# Mutations in a nanobody against a 2Fe-2S ferredoxin-type protein

The target is a 2Fe-2S ferredoxin-type domain-containing protein from the Bacteroidota/Chlorobiota group.

Target sequence: MVTLLGLVKEYNTIKINIDGEKIDLKIKKSETILDAALDNDIDLPYSCQSGVCTACMAHLTKGEVDMEISDGLSDEEIEDGYILCCQAQPTTDDVEIEVE

Starting nanobody (numbered sequentially, not by an antibody scheme): DVQLVESGGGLVQPGGSLRLSCAASGRSLSNYPMGWFRQAPGKEREFVVAINRSRTRMDAVSLEGRFTISRDNAKNTVYLQINSLRPEDTAVYYCASNSGIGLLEDVSEERMHYWGQGTLVTVSS

Structure prediction before any mutation:
């Protein structure tokens, strides 16, 4: 059920751990983590933004995401929890990532 | 939409073997963790084993290596091989999958989004 003005549950909150600093970030379900971070002045690394390199790589420590393109990651890296922030969209409301 | 359909259950004698299948449609499962769960009569549904692309996790050491999970990506199907069947293995077996890509160690009944309807395994002499 769509809520009035989209003020309730239209966004997820994710946690980003950058070099030990934990930051909360609001993100729309249709946004990638990178887009939401940049829109909120959180400086995440990136280059291609198309899913073919690893410049935006982060480590998923909780929750689940989808990635339209993950060609920059091997099957083993995905299994270890690595994601590409330029492609990753949260599918749960408790996503936490770690950026080194 | 994602659908999971289990098959391969049936009546078997103690010591026998069965291979259960979980066929998926609506999504390629190759990148998603998948789990098998079971529910014995009068008990809560419990985690049995999970797999992502190449790694597996089995939560119950008491299963003594009798359960093996495997994946056939060309058929979009996950299998559960159950060997040395015992009467206490009698249960409805369910396969399940996450809503997105996540960690193998987080596979649990509470985290699973898509569920099959189950296949009954009965072990009796």
């Amino acid at each position: 059920m769509v809520t009035l003005l989209g003020l309730v549950k239209e966004y997820n909150t994710i946690k980003i751990n950058i070099d030990g600093e934990k930051i909360d970030l609001k993100i729309k379900k249709s946004e990638t983590i990178l887009d939401a971070a940049l829109d909120n002045d959180i400086d995440l690394p990136y280059s291609c933004q198309s899913g073919v390199c690893t410049a935006c790589m982060a480590h998923l420590t909780k929750g689940e995401v989808d990635m339209e393109i993950s060609d920059g990651l091997s099957d083993e890296e995905i299994e270890d929890g690595y994601i590409l922030c330029c492609q990753a969209q949260p599918t749960t409301d408790d996503v936490e990532i770690e950026v080194e | 939409d994602v659908q999971l359909v289990e098959s391969g259950g049936g009546l078997v004698q103690p010591g026998g073997s069965l291979r259960l299948s979980c066929a998926a449609s609506g999504r390629s499962l190759s990148n998603y963790p998948m789990g098998w769960f079971r529910q014995a009569p009068g008990k809560e549904r419990e985690f049995v084993v999970a797999i992502n692309r190449s790694r597996t996790r089995m939560d119950a050491v008491s299963l003594e290596g009798r359960f093996t999970i495997s994946r056939d990506n060309a058929k979009n199907t996950v299998y559960l091989q159950i060997n040395s069947l015992r009467p206490e293995d009698t249960a409805v077996y369910y396969c399940a999958s996450n809503s997105g890509i996540g960690l193998l160690e987080d596979v649990s009944e509470e985290r699973m989004h898509y569920w099959g309807q189950g296949t009954l395994v009965t072990v009796s002499s």

All structures and binding effects described here are computed predictions, not measurements.

1. G100Q adds a side chain to the binder's Gly100, in CDR3, whose backbone hydrogen-bonds to target Glu64. Binding-wise, the variant is predicted to be severely impaired. No reliable pose emerges, possibly because the loop needs glycine's small size or flexibility. The starting nanobody remains the working design.

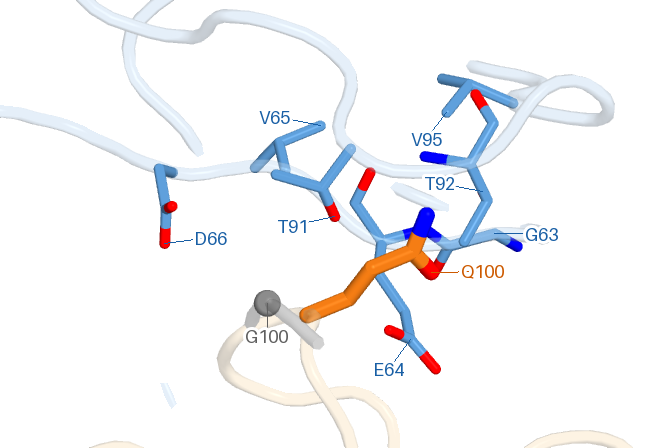
G100Q overlaid on the earlier pose near target Glu64 and Val65, with the old residue gray, the new orange and the target blue. Each close-up shows one of several predicted models, with close polar atoms joined by dashes; a bond that most other predictions lack is treated as absent in the text.

2. R53Y replaces a CDR2 arginine that lies against target Asp75 and Glu79, salt-bridging the first and making a backbone hydrogen bond to the second. As far as predicted binding goes, R53Y is beneficial, and it joins the working design. Tyr53 keeps all but the salt bridge. Binder Asn31 and Ile101 now reach target Ile78, and binder Arg55 gains a backbone hydrogen bond to Glu79, suggesting that the ring seats the loops better against this target helix.

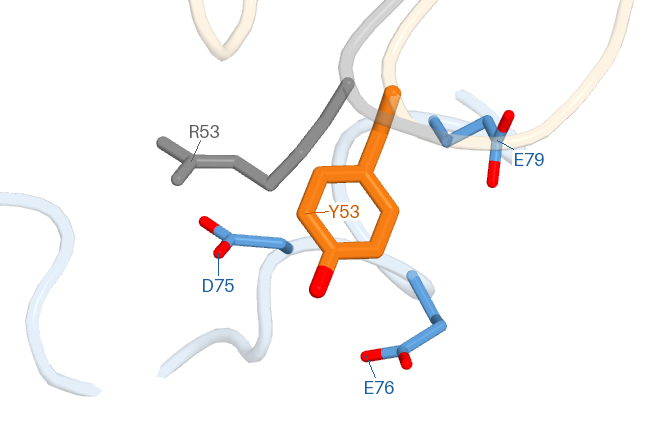
R53Y with target Asp75, Glu76 and Glu79.

3. G100R puts arginine at the binder glycine whose backbone bonds to target Glu64. With it, the target is expected to find the nanobody a much looser partner. The model cannot place the binder confidently. Although the charge complements this acidic patch, room or backbone shape probably matters more.

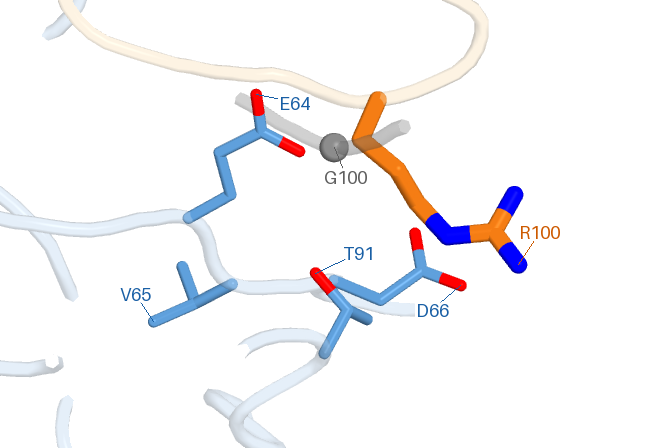
G100R with target Glu64, Val65, Asp66 and Thr91.

4. N31Y enlarges a CDR1 residue that rests against target Ile78. Per the model, binding moves sharply downward from the working design. The complex is poorly defined; the ring may be too bulky, but there are no contacts to confirm this.

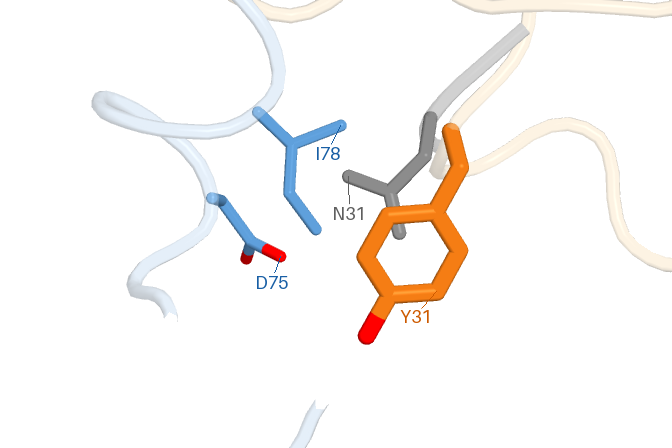
N31Y overlaid on the earlier pose near target Asp75 and Ile78.

5. N31S+Y32K+R111Y changes binder residues that respectively touch target Ile78, hydrogen-bond to Asp66 and salt-bridge Asp94. This design is predicted to bind far more weakly than the working design. It has no dependable pose, and the loss cannot be assigned to any one mutation.

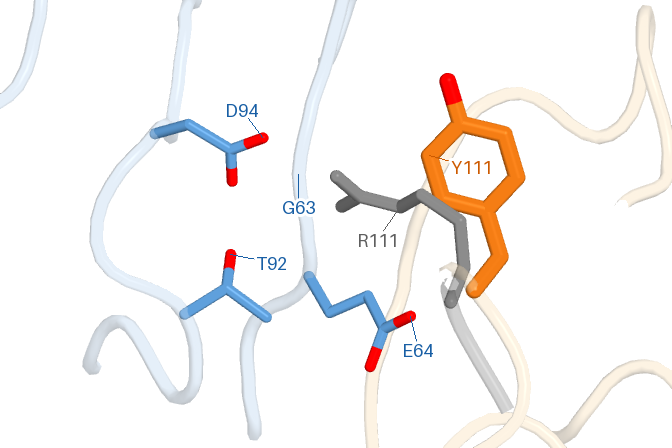
R111Y overlaid on the earlier pose near target Glu64 and Asp94.

6. I101R+R111H alters CDR3, where Ile101 pairs backbone to backbone with target Val65 and touches Ile78, while Arg111 salt-bridges target Asp94. The pair is predicted to impair binding greatly. No clear binding mode remains. A charge beside hydrophobic Ile78 is a plausible cause, though R111H may contribute.

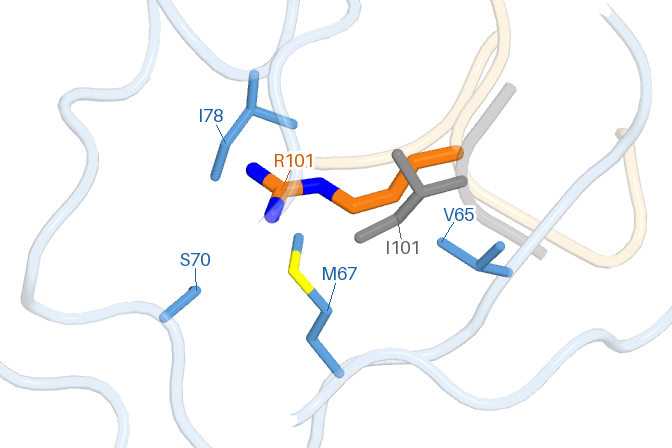
I101R overlaid on the earlier pose near target Val65, Met67 and Ile78.

7. Y53L+S99T replaces the binder's ring against target Asp75 and Glu79, and branches its Ser99, which hydrogen-bonds to target Glu64 and Thr91. In modelled binding, the variant is badly impaired. Its placement is uncertain, so loss of the ring cannot be distinguished from crowding by the added methyl.

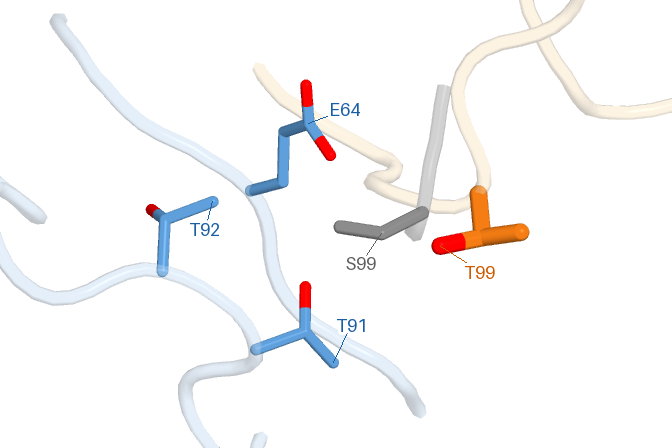
S99T overlaid on the earlier pose near target Glu64 and Thr91.

8. Y32R+D106H changes binder Tyr32, which hydrogen-bonds to target Asp66, and binder Asp106, which grazes target Lys62 and Gly63. For predicted binding, the pair is beneficial, and both are carried forward. Binder Arg32 and Arg27 now salt-bridge Asp66, and binder Ile101 settles against target Val65. His106 only brushes target Thr61 and Lys62. Better charge matching with an acidic target is a likely reason, though neither mutation is tested alone.

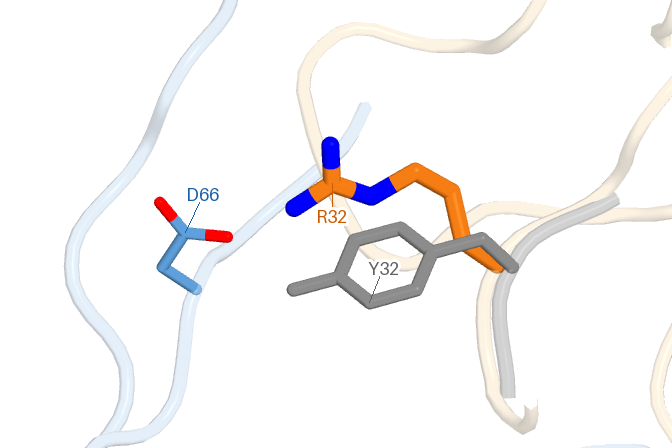
Y32R with target Asp66.

9. S54D+I101V changes binder Ser54, hydrogen-bonded to target Glu79, and shortens binder Ile101, which contacts target Val65 and Ile78. The target is expected to find this design a far looser partner. No trustworthy pose results. Repulsion from Glu79 and reduced hydrophobic contact could each play a part.

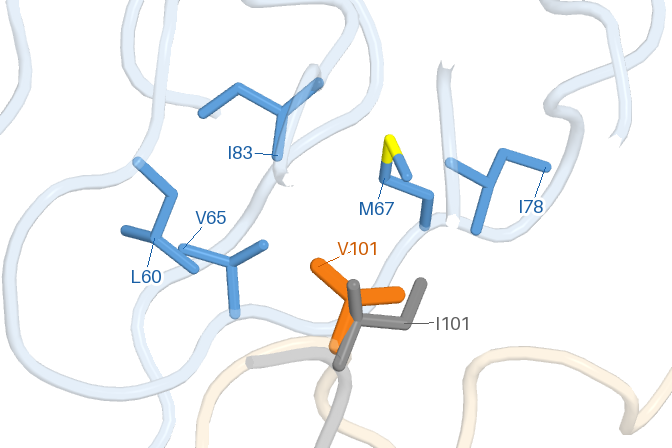
I101V with target Val65, Met67 and Ile78.

10. I101W puts a large aromatic where the binder's isoleucine meets target Val65 and Ile78. Computed binding falls steeply relative to the working design. Trp101 keeps the backbone bond to Val65 and touches target Met67 and Ile78, but no longer nestles against Val65, and binder Asn31 loses Ile78. The indole seems to fit poorly despite being hydrophobic.

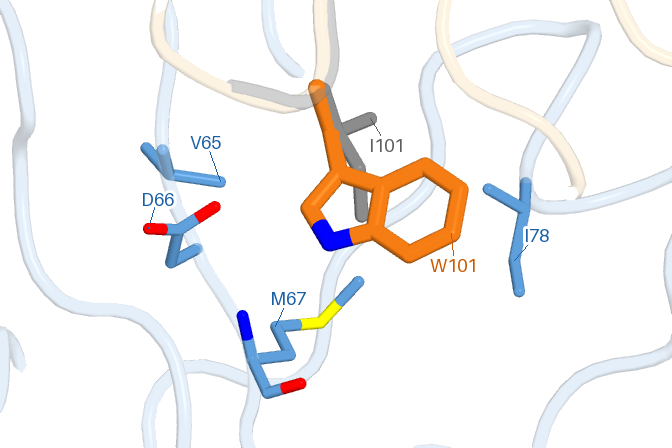
I101W with target Val65, Met67 and Ile78.

11. Y53W+N98M+I101T changes binder Tyr53 (against target Asp75, Glu76 and Glu79), Asn98 (hydrogen-bonded to target Glu64) and Ile101 (against target Val65 and Ile78). The variant is expected to show much weaker binding than the working design. Trp53 hydrogen-bonds to Asp75 but covers less of the helix, Met98 touches Glu64 without bonding, and Thr101 retains only its backbone bond. Binder Arg55 and Gly100 also lose their backbone bonds to the target. Together, these losses probably outweigh the gain.

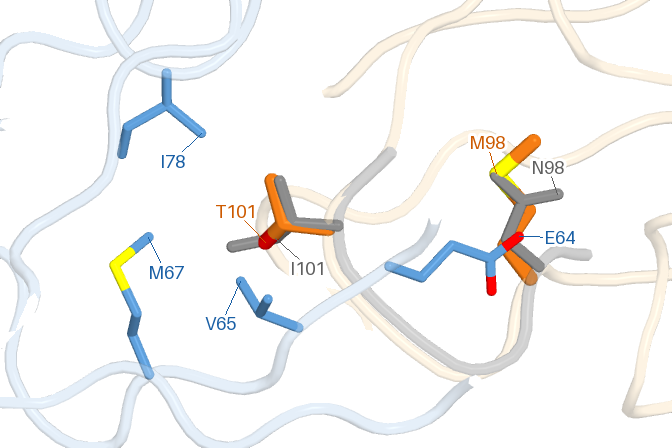
I101T and N98M with target Glu64, Val65 and Ile78.

12. Y53H+S99E+R111Y replaces the binder's tyrosine on the target helix, its serine bonded to target Glu64 and Thr91, and its arginine bridging to target Glu64 and Asp94. The combination is predicted to impair binding severely. The docking is unresolved, but adding an acid and removing a base near Glu64 plausibly creates repulsion.

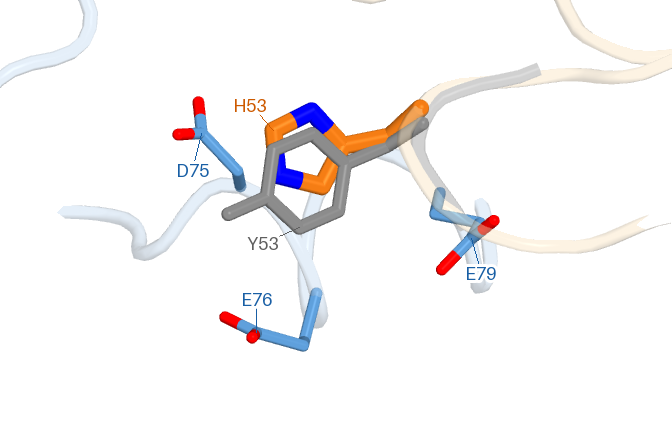
Y53H overlaid on the earlier pose near target Asp75, Glu76 and Glu79.

13. S54G removes a binder serine that bonds to target Glu79 through both backbone and side chain. Predicted binding is essentially unchanged, and the mutation is not kept. Gly54 only skims Glu79, binder Asn52 loses its contact there and Tyr53 its backbone bond, and binder Asn31 leaves target Ile78. New contacts may compensate: Tyr53 reaches Ile78, and binder Ile101 reaches target Met67.

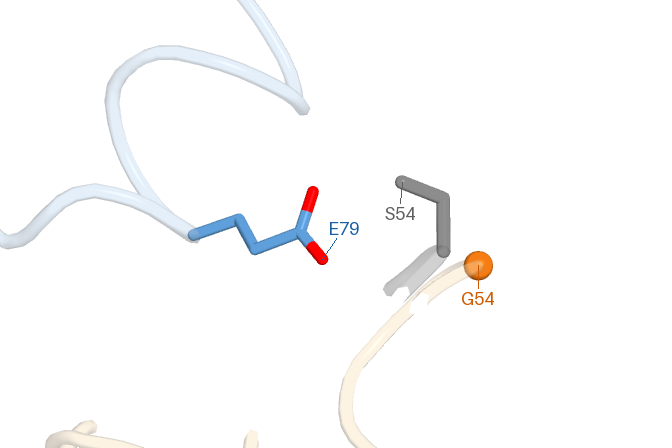
S54G with target Glu79.

14. Y53T+L103A shrinks binder Tyr53, on the target helix, and binder Leu103, which leans on target Thr61. As far as modelled binding goes, this is highly detrimental. No convincing complex forms, perhaps because contact surface is removed in separate places at once.

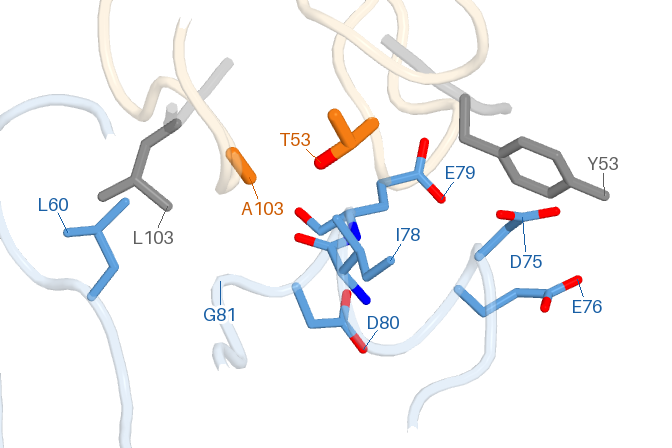
L103A and Y53T overlaid on the earlier pose near target Leu60, Asp75 and Glu79.

15. S54N+R55S alters CDR2, where Ser54 hydrogen-bonds to target Glu79 and Arg55 salt-bridges target Glu79 and Asp80. With these mutations, the nanobody is predicted to be a much looser partner. Its position on the target is unclear. Losing the arginine's charge is a reasonable explanation, although R55S is not isolated.

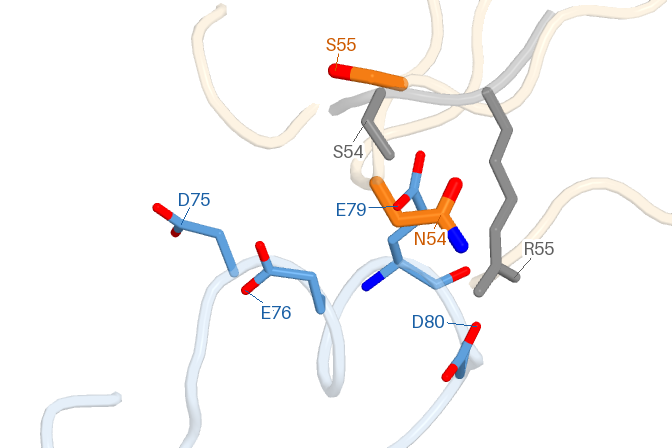
R55S and S54N overlaid on the earlier pose near target Glu79 and Asp80.

16. S54R+N98Q+S99Q lengthens binder residues that hydrogen-bond to the target: Ser54 to Glu79, Asn98 to Glu64, and Ser99 to Glu64 and Thr91. Per the model, binding moves upward, and all three enter the working design. Arg54 salt-bridges target Glu76 and keeps the backbone bond to Glu79. Gln98 preserves the Glu64 contacts, while Gln99 retains only its backbone bond there. The new charge pair may outweigh the lost hydrogen bonds, but the gain belongs to the set.

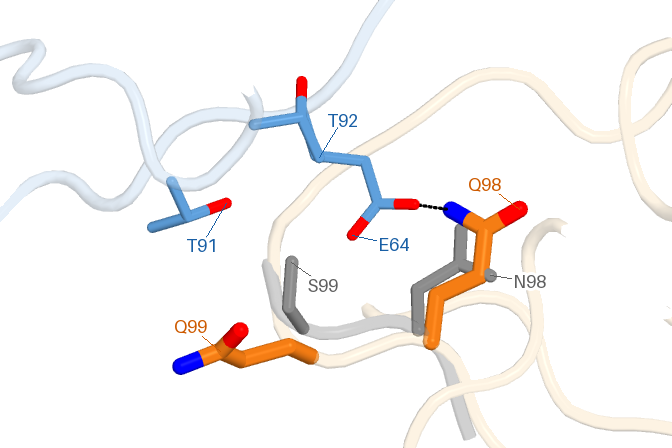
S99Q and N98Q with target Glu64, Thr91 and Thr92.

17. R111S removes a binder arginine that salt-bridges target Asp94 but sits near the like-charged target Lys62. The variant is expected to bind on par with the working design, which keeps Arg111. Ser111 makes only glancing contact with target Glu64, so the lost attraction and relieved repulsion may roughly cancel.

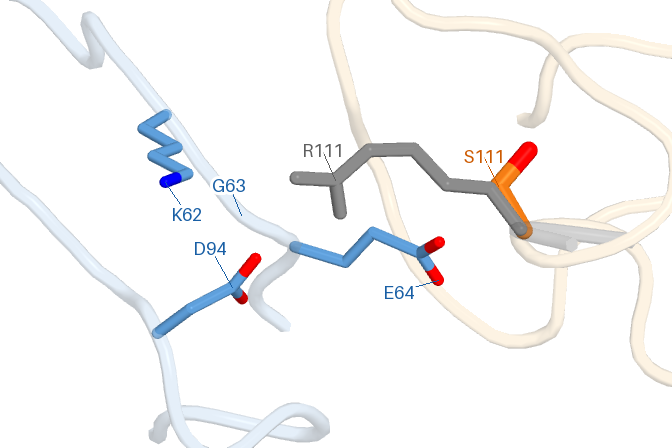
R111S with target Lys62, Glu64 and Asp94.

18. Y53R+R54G+H106Y changes the binder's ring on the target helix, its arginine paired with target Glu76, and its histidine grazing target Thr61 and Lys62. The set is predicted to weaken binding greatly, and it yields no reliable pose. Arg53 and Gly54 each permit one in earlier designs, so their combination or Tyr106 may be responsible.

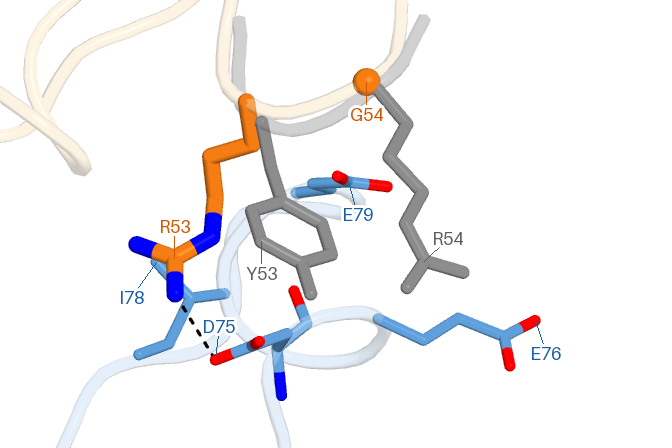
Y53R and R54G with target Asp75, Glu76 and Glu79.

The best overall is design 16, which carries Y32R+R53Y+S54R+N98Q+S99Q+D106H. It has a confidently modelled interface and is predicted to bind far better than the starting nanobody.

Final sequence: DVQLVESGGGLVQPGGSLRLSCAASGRSLSNRPMGWFRQAPGKEREFVVAINYRRTRMDAVSLEGRFTISRDNAKNTVYLQINSLRPEDTAVYYCASQQGIGLLEHVSEERMHYWGQGTLVTVSS

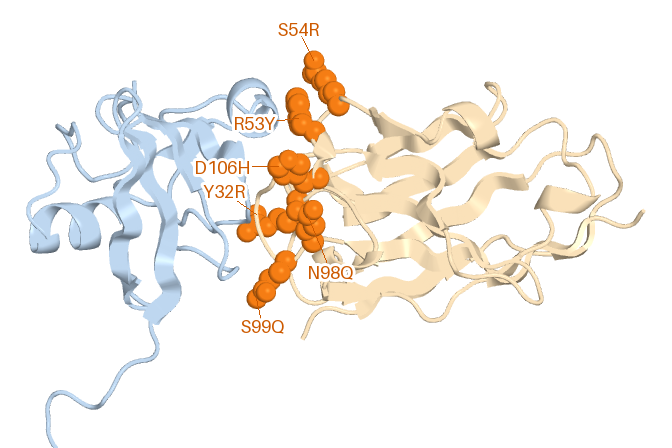
The final complex, with the target pale blue, the binder pale orange and the mutated side chains as orange spheres.

The predictions favor a binder that meets this target's acidic residues with well-placed arginines: Arg32 for target Asp66, Arg54 for Glu76, and Arg55 for Glu79 and Asp80. Positive charge does not help everywhere, since tyrosine outperforms arginine at binder position 53, against the target helix.

In CDR3, they favor backbone hydrogen bonds from binder positions 99 to 101 to target Glu64 and Val65, with glycine at 100 and isoleucine at 101 fitting against Val65 and Ile78. The best design also keeps an amide at 98 and Leu103 against target Thr61, though neither is tested alone. The binder's salt bridge from Arg111 appears dispensable.

They disfavor long side chains at binder position 100 and bulky aromatics at 31 or 101. Less certainly, because these mutations come only in combinations, they also argue against acids at 54 or 99, smaller or polar residues at 101, and giving up Tyr53 or Arg55.